The starting design is a 91-residue helical minibinder that rests its first two helices against a bacterial antibiotic biosynthesis monooxygenase.

Target sequence: MTDEVLEHALLHVVPGHEQAFEEAFGTARGIIASVPGFRDLSLGRCLERPATYLLLVRWDSLEAHTVGFRGSAGYQEWKALLHHFYEPFPVVEHFREVSWDEADPTTRPA

Starting binder: SEKEAEEEVELAYRALERLKPYLTDEQKIDVALRSVKAMEFSEEQALRLLDLVFEKTGPSPANYLSLRKKYEGDKFLGKVIKEFLKNNGSQ

Predicted structure:
């Protein structure tokens, strides 16, 4: 069993700033991708609400995101690039995959 | 420290510079004001960032008038805009 989590946020970008946001996010991808415990991300644009984006980020653990990334120098650059775009500021939540393979091969000695 | 505060301002300014091909002059000023809030800048840091943006875009009261109205309900940003205009214009 891994501690892997999925970070989820709906990003409400100030209307009219969508192109600038997407360009800034392209730069920001490089920052977050270098963080220990980062696995991957995707950014999707809502078809019904074109200034809203779905951010999904996979992390090795909750702490890789909430302590590691958020405590890093890279996070300050991430904030500078992206946070000014959001109105309101997003609700960030984390999810762990539900598993139905109950023969748990990940049990380890203490 | 004063050095760390200046480094944060430079980081925000460099982020803005990457966006300038995609933004109008009014949008650049608005992004700077929004960056002040997002980065939780002091008044001194905020005025410093606006000085850097002003230097590149030049004086334009029209660009600041709509933003002054937009942020009149935000005590801090409203104050920052007023102080910036006072320091960079004759009234």
């Amino acid at each position: 069993m891994t501690d892997e989590v999925l970070e989820h946020a709906l990003l409400h970008v100030v209307p009219g700033h969508e192109q600038a946001f997407e360009e800034a996010f392209g730069t920001a991808r490089g920052i977050i991708a270098s963080v220990p415990g980062f696995r991957d991300l995707s950014l999707g644009r809502c078809l019904e609400r074109p200034a809203t984006y779905l951010l999904l980020v996979r992390w090795d653990s909750l702490e890789a995101h909430t302590v590691g990334f958020r405590g890093s120098a890279g996070y300050q650059e991430w904030k500078a690039l992206l946070h000014h775009f959001y109105e309101p500021f997003p609700v960030v939540e984390h999810f762990r995959e539900v598993s139905w393979d109950e023969a748990d091969p990940t049990t380890r000695p203490a | 420290s004063e050095k760390e505060a200046e480094e944060e301002v430079e980081l925000a300014y460099r982020a803005l510079e990457r966006l300038k091909p995609y933004l109008t002059d009014e949008q650049k000023i608005d992004v700077a004001l929004r960056s002040v809030k997002a980065m939780e800048f002091s008044e001194e840091q905020a005025l410093r960032l606006l000085d850097l943006v002003f230097e590149k875009t030049g004086p334009s009261p029209a660009n600041y008038l709509s933003l002054r109205k937009k942020y009149e309900g935000d005590k801090f940003l409203g104050k920052v805009i007023k102080e910036f205009l006072k320091n960079n214009g004759s009234q």

Every structure and change in binding described here is computed, and none has been measured.

Along the binder's first helix, L11 lies against target Q76 and E77, A15 against target A80 and L81, and R18 against target T27. Binder L19 meets target A24 and F85, while binder Y22 covers target Q19, A20 and E23, hydrogen bonding to the last. In the following loop, binder L23 touches target A20.

On the second helix, binder Q27 meets target H17, and binder V31 and R34 lean on target H84. R34 also hydrogen bonds to the backbone of target H84 and Y86 and forms a salt bridge with target E87. Further along, binder A38 touches target H83, and binder M39 lies over target K79 and A80.

Each candidate edits the best binder so far, called the incumbent. The first combines L11->Q, A12->G and R34->A. The leucine sits on target Q76 and E77, the alanine grazes target A80, and the arginine bonds to target H84, Y86 and E87. The predicted effect on binding is severely detrimental, and the binder has no reliable placement. Losing the arginine's bonds is a plausible cause, though glycine could also loosen the first helix.

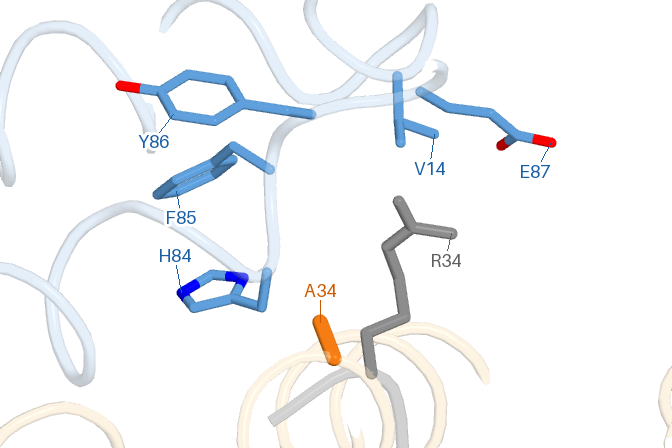
R34->A, overlaid on the earlier design's pose near target H84, Y86 and E87, with the old side chain gray, the new one orange and target residues blue. Throughout, dashed lines are the polar contacts of just the one model drawn; the text goes by what most predictions agree on, which may be fewer bonds.

Next come A15->M, where alanine touches target A80 and L81, and R34->L, at the arginine that reaches target H84, Y86 and E87. When it comes to this pair, predicted binding gets far worse, leaving the binding mode uncertain. Leucine cannot make arginine's polar bonds and methionine may crowd its site, so either could be responsible.

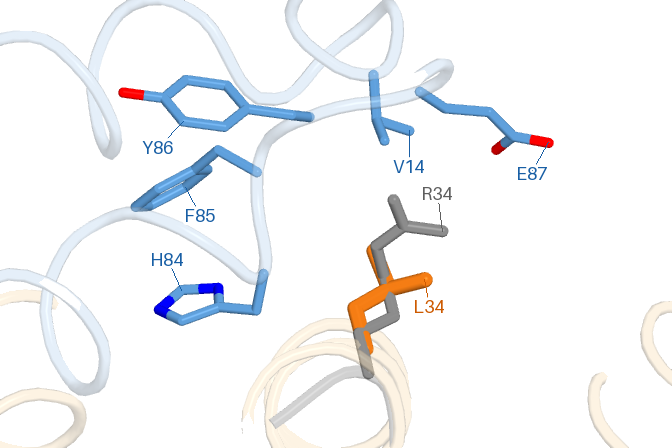
R34->L beside target V14, H84, F85, Y86 and E87.

A15->V changes only the alanine facing target A80 and L81. With this edit, the binder is predicted to grip the target better, and the candidate becomes the incumbent. Valine keeps both partners, while binder L11 gains target A80 and binder A38 gains target H84. A little extra nonpolar bulk probably makes the fit snugger.

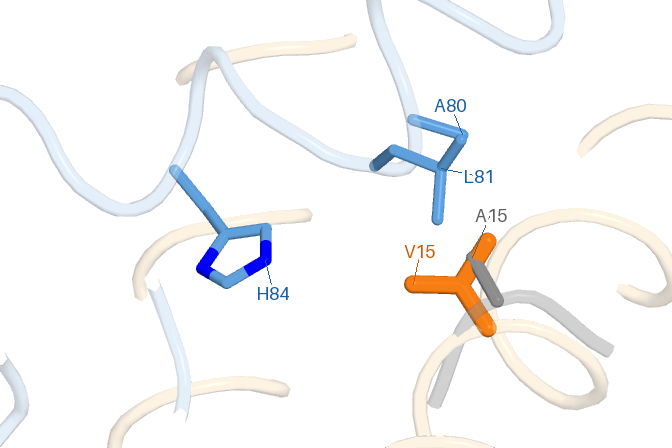
A15->V facing target A80, L81 and H84.

V31->A trims a second-helix side chain that rests on target H84. Its computed effect on binding is favorable, so it is carried forward with V15. The alanine only brushes target H17 and H84, but binder L19 now reaches target A20 and binder L23 reaches target H17. The smaller residue may let its neighbors settle closer.

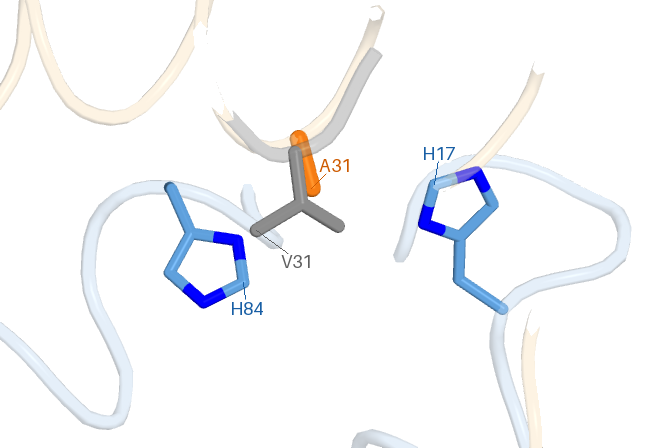
V31->A next to target H17 and H84.

V15->I adds a carbon to the valine lying against target A80 and L81. Here, modelled binding gets worse, and valine stays. Isoleucine touches the same residues, so the contacts do not explain the drop. It may simply be too large for the space.

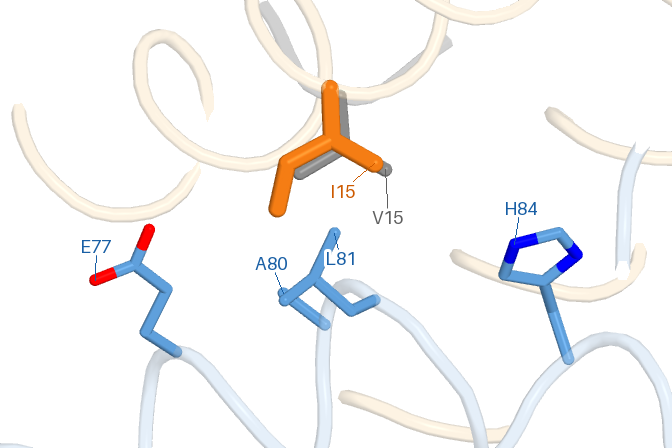
V15->I with target E77, A80, L81 and H84.

Another candidate pairs L16->V, at a leucine with no regular target partner, with R34->A, which removes the bonds to target H84, Y86 and E87. This binder is expected to grip far worse, and no dependable complex emerges. The arginine is again a suspect, but its effect cannot be separated from the leucine's.

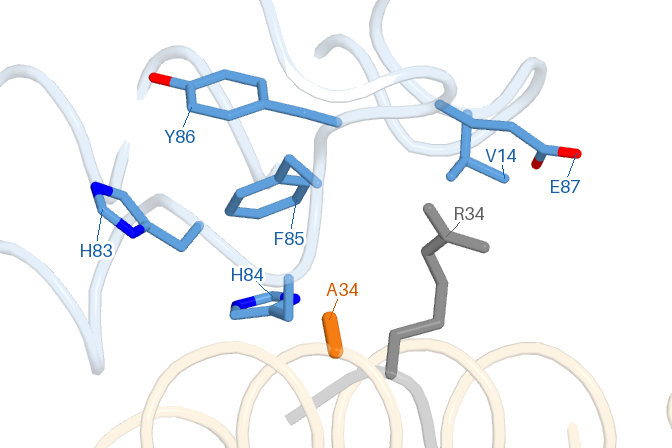
R34->A, superimposed on the earlier design's pose, near target V14, H84, Y86 and E87.

L16->T alone changes that same first-helix leucine, which has no lasting contact with the target. The effect on predicted binding is strongly detrimental. Threonine finds no steady partner either, and binder L19 loses target A20 and A24. A polar, beta-branched residue may disturb the helix or its packing enough to shift the side chains that do touch.

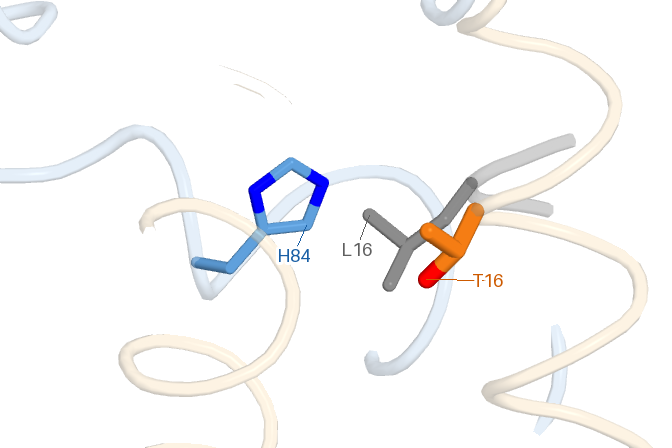
L16->T near target H84.

R18->L, L19->F and M39->G arrive together. In the incumbent, the arginine hydrogen bonds to target T27, the leucine nestles among target A20, A24 and F85, and the methionine covers target K79 and A80. Computed binding gets far worse, with no clear docking position. A lost hydrogen bond, a bulky ring and a deleted side chain could each contribute.

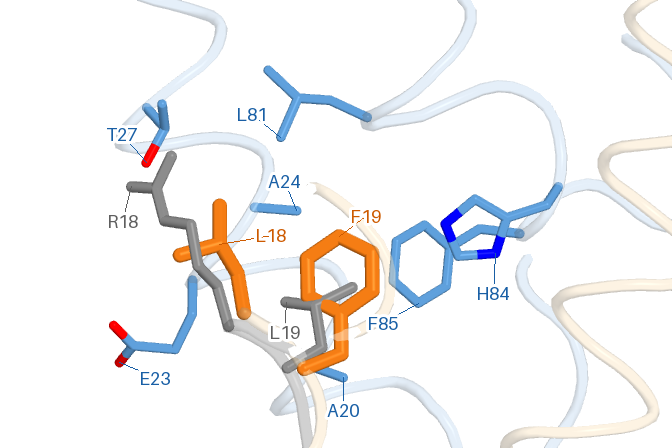
L19->F and R18->L with target A20, A24, T27 and F85.

R34->S is a single edit at the arginine that touches target V14 and bonds to target H84, Y86 and E87. With serine, the binder is predicted to grip far worse and cannot be placed with confidence. This isolates the position: serine is presumably too short to reach the target backbone, and it has no charge to offer the glutamate. Alanine and leucine cannot supply those bonds either.

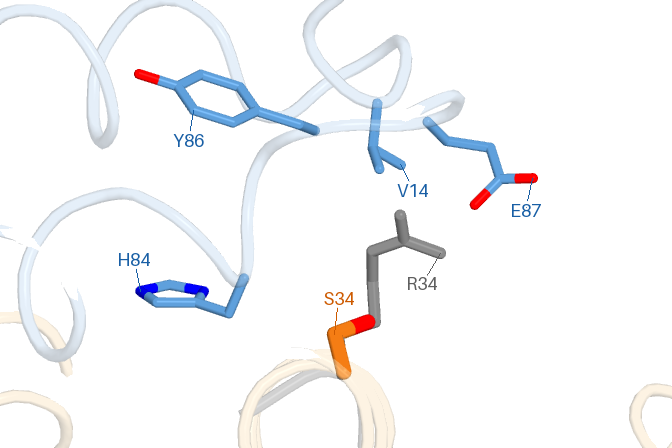
R34->S beside target V14, H84, Y86 and E87.

A38->H puts a ring where a methyl group meets target H83 and H84. The modelled effect on binding is detrimental. Histidine keeps target H83 and trades target H84 for F89, while binder L19 loses target A20 and binder M39 loses target K79. The larger side chain seems to make its new contact at the expense of the fit elsewhere.

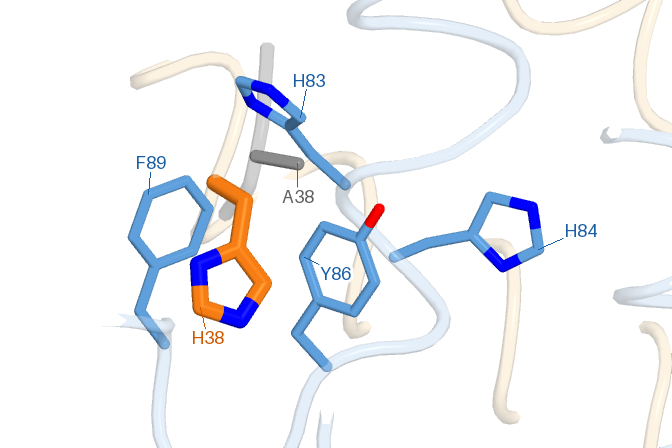
A38->H among target H83, H84, Y86 and F89.

Y22->H swaps the ring that lies across target Q19, A20 and E23. For this edit, predicted binding gets far worse. Histidine keeps those partners and even hydrogen bonds to target E23, yet binder L19 loses target A24, and binder Q27 loses a hydrogen bond that the incumbent makes to the backbone of target G16. Tyrosine's larger ring may help seat this whole end of the binder.

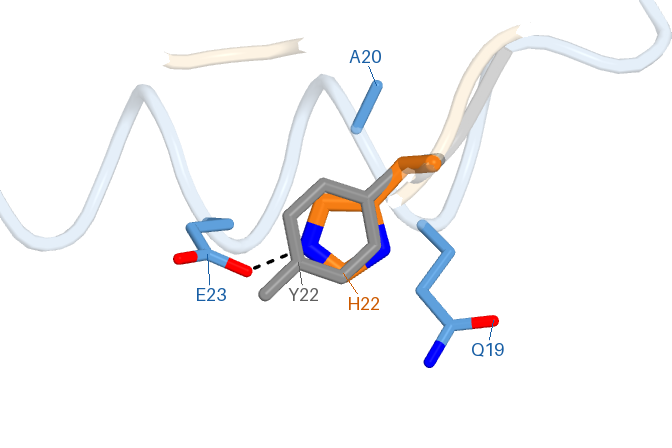
Y22->H against target Q19, A20 and E23.

The next candidate carries R18->Q, L23->E and A38->Q, replacing a hydrogen bond to target T27, a leucine on target H17 and A20, and an alanine on target H83 and H84. Its expected grip is far worse, and its position on the target is unresolved. Charge in place of leucine's packing, or crowding at binder position 38, could be to blame.

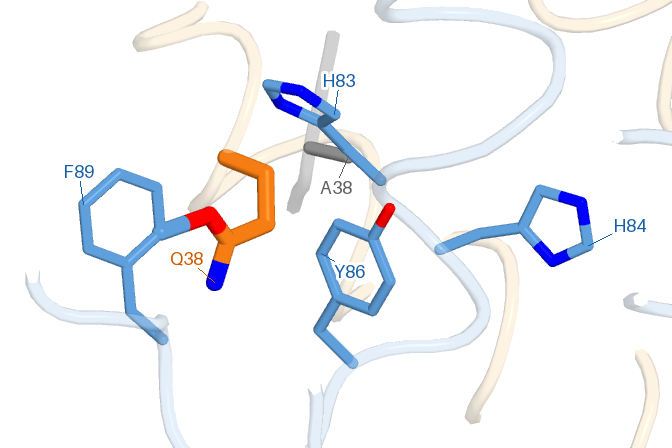
A38->Q with target H83, H84, Y86 and F89.

Y22->V removes the ring over target Q19, A20 and E23, while A31->K and A38->N enlarge the alanines near target H84. Their joint effect on computed binding is heavily detrimental, with no trustworthy arrangement to inspect. Earlier single edits favored tyrosine and the two alanines at these positions, so all three changes may hurt.

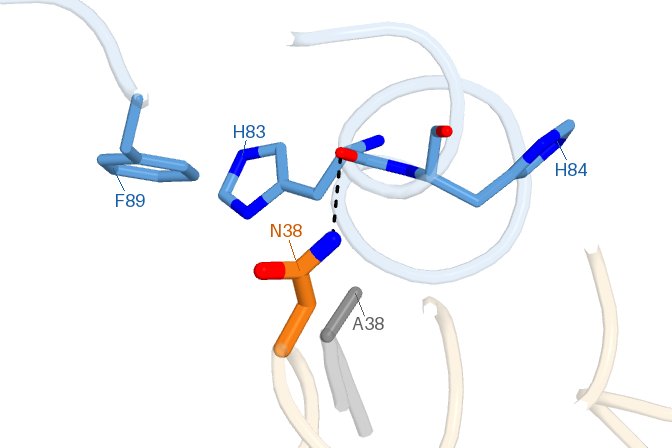
A38->N near target H83, H84 and F89.

E8->Q, L19->V and D30->K follow. The glutamate skims target Q76, the leucine contacts target A20, A24 and F85, and the aspartate grazes target V14 and H17. Binding is predicted to get far worse, and no convincing complex forms. Valine may fall short of the nonpolar patch, although the two charge changes could matter too.

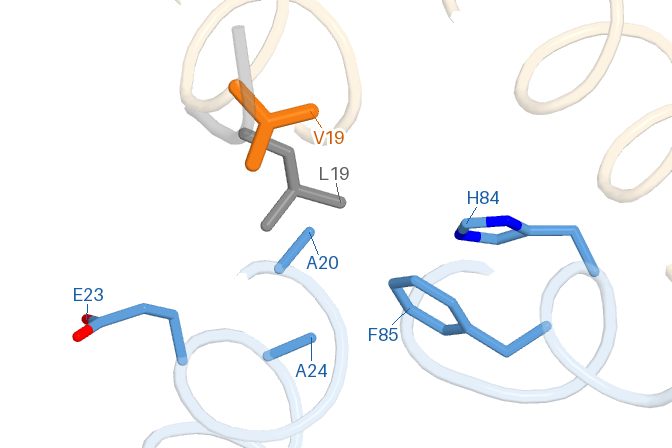
L19->V, laid over the earlier design's pose, with target A20, A24 and F85.

V15->A restores the original residue opposite target A80 and L81, and I29->A shortens a second-helix residue with no steady target contact. With both, the binder is predicted to grip better and becomes the incumbent. A15 keeps the same partners and A29 stays off the interface, while binder L16 gains target H84 and binder L19 loses target A24. Since valine beat alanine earlier, I29->A may be adjusting how the helices sit, but it is not tested alone.

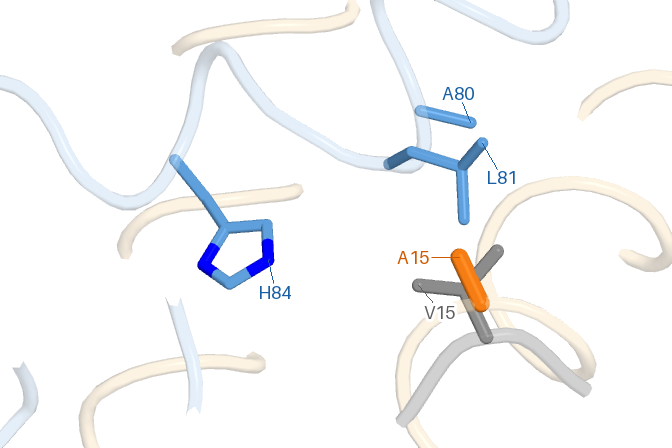
V15->A opposite target A80, L81 and H84.

L16->H, A31->T and M39->Q alter the leucine now on target H84, the alanine brushing target H17 and H84, and the methionine over target K79 and A80. The predicted effect on binding is detrimental. On the binder, H16 has no steady partner, T31 presses on target H84, and Q39 keeps only target K79. Binder R18 gains packing against target T27, but binder L19 loses target A20 and binder Q27 loses its bond to target G16. These polar replacements probably suit the surface less well than the nonpolar originals.

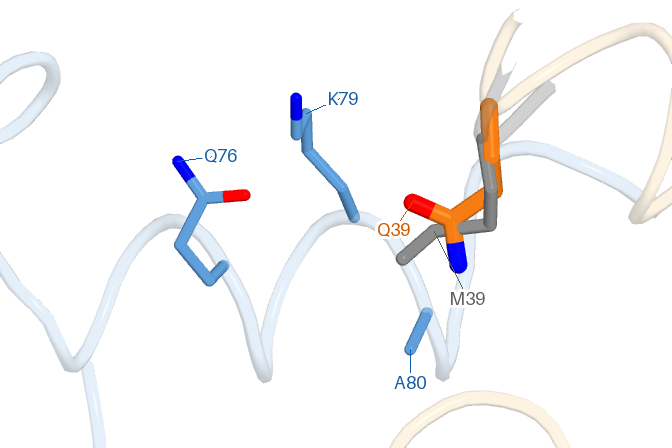
M39->Q beside target Q76, K79 and A80.

K69->E reverses a charge on the binder's fourth helix, where lysine has no regular target contact. Modelled binding stays about where it was, and the incumbent is kept. Glutamate also finds no partner, which likely explains the indifference.

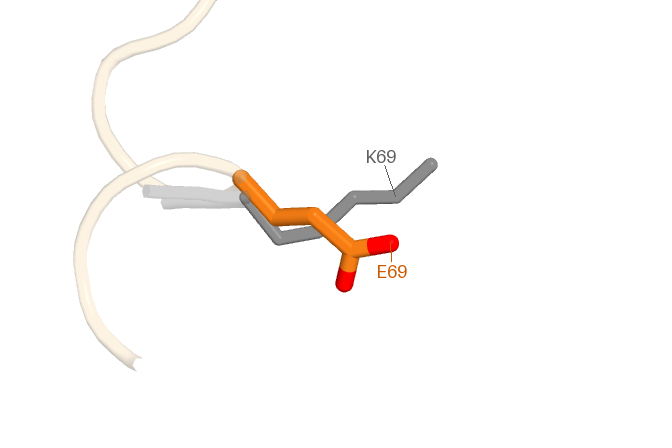
K69->E, with no target residue close enough to draw.

A12->W, Y22->K and Q27->Y replace an alanine grazing target A80, the tyrosine on target Q19, A20 and E23, and the glutamine that touches target H17 and bonds to the backbone of target G16. This binder is computed to grip far worse, without a well-defined position. The new rings may not fit, and lysine is probably a poor substitute for tyrosine's flat face.

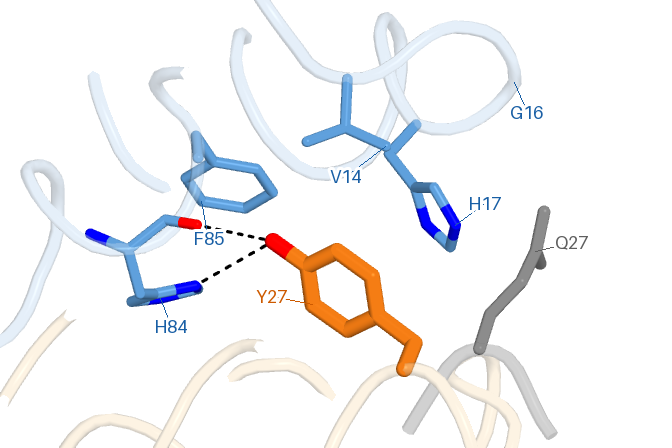
Q27->Y near target V14, G16, H17, H84 and F85.

F54->H on the third helix joins Y64->F and L67->M on the fourth. None of the old residues holds a steady contact with the target. The effect on predicted binding is favorable, and all three are carried forward. The new residues also stay off the interface, so contacts do not explain the gain. A change in the binder's internal packing is one possibility.

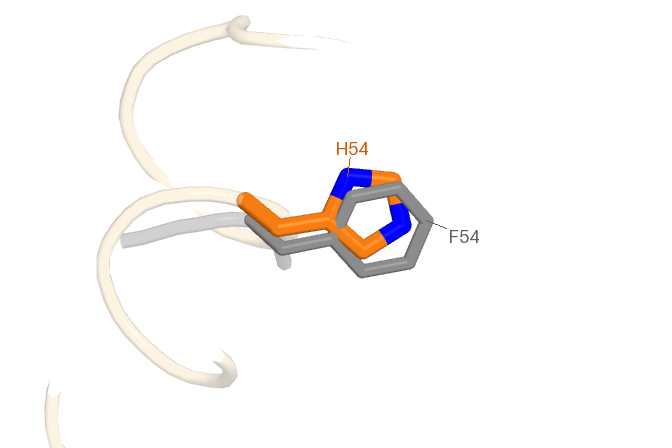
F54->H, with no target residue within drawing distance.

That candidate is the best overall. It differs from the start by I29->A, V31->A, F54->H, Y64->F and L67->M, with position 15 back at alanine. Its predicted binding is far better than the starting design's, and its interface is modelled with confidence.

Final binder: SEKEAEEEVELAYRALERLKPYLTDEQKADAALRSVKAMEFSEEQALRLLDLVHEKTGPSPANFLSMRKKYEGDKFLGKVIKEFLKNNGSQ

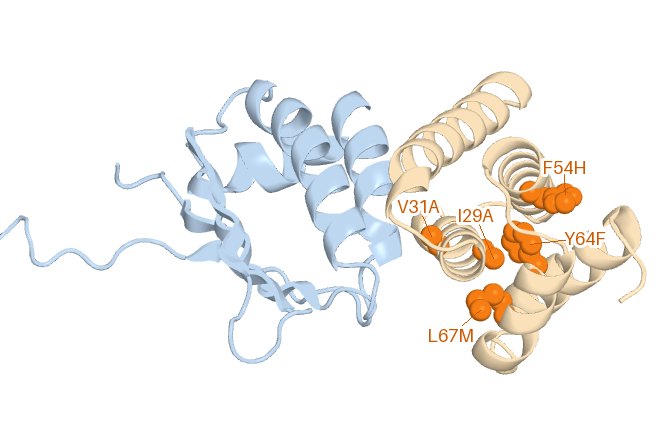
The final complex, with the target pale blue, the binder pale orange and side chains that differ from the start as orange spheres.

For this target, the predictions favor arginine at binder position 34, bonding to the backbone of target H84 and Y86 and pairing with target E87. They also favor tyrosine at 22, across target Q19, A20 and E23, and leucine at 16, which matters even before it touches target H84. Single edits support all three. The rest of the modelled interface uses leucines at binder positions 11, 19 and 23, methionine at 39, and glutamine at 27 to reach the backbone of target G16, though these are only ever changed alongside other residues.

Where the helices lie close to the target, the predictions prefer small side chains: alanine or valine at binder position 15, and alanine at 31 and 38. They argue against adding bulk at those spots, giving up the arginine or tyrosine, or making the nonpolar contacts shorter or more polar.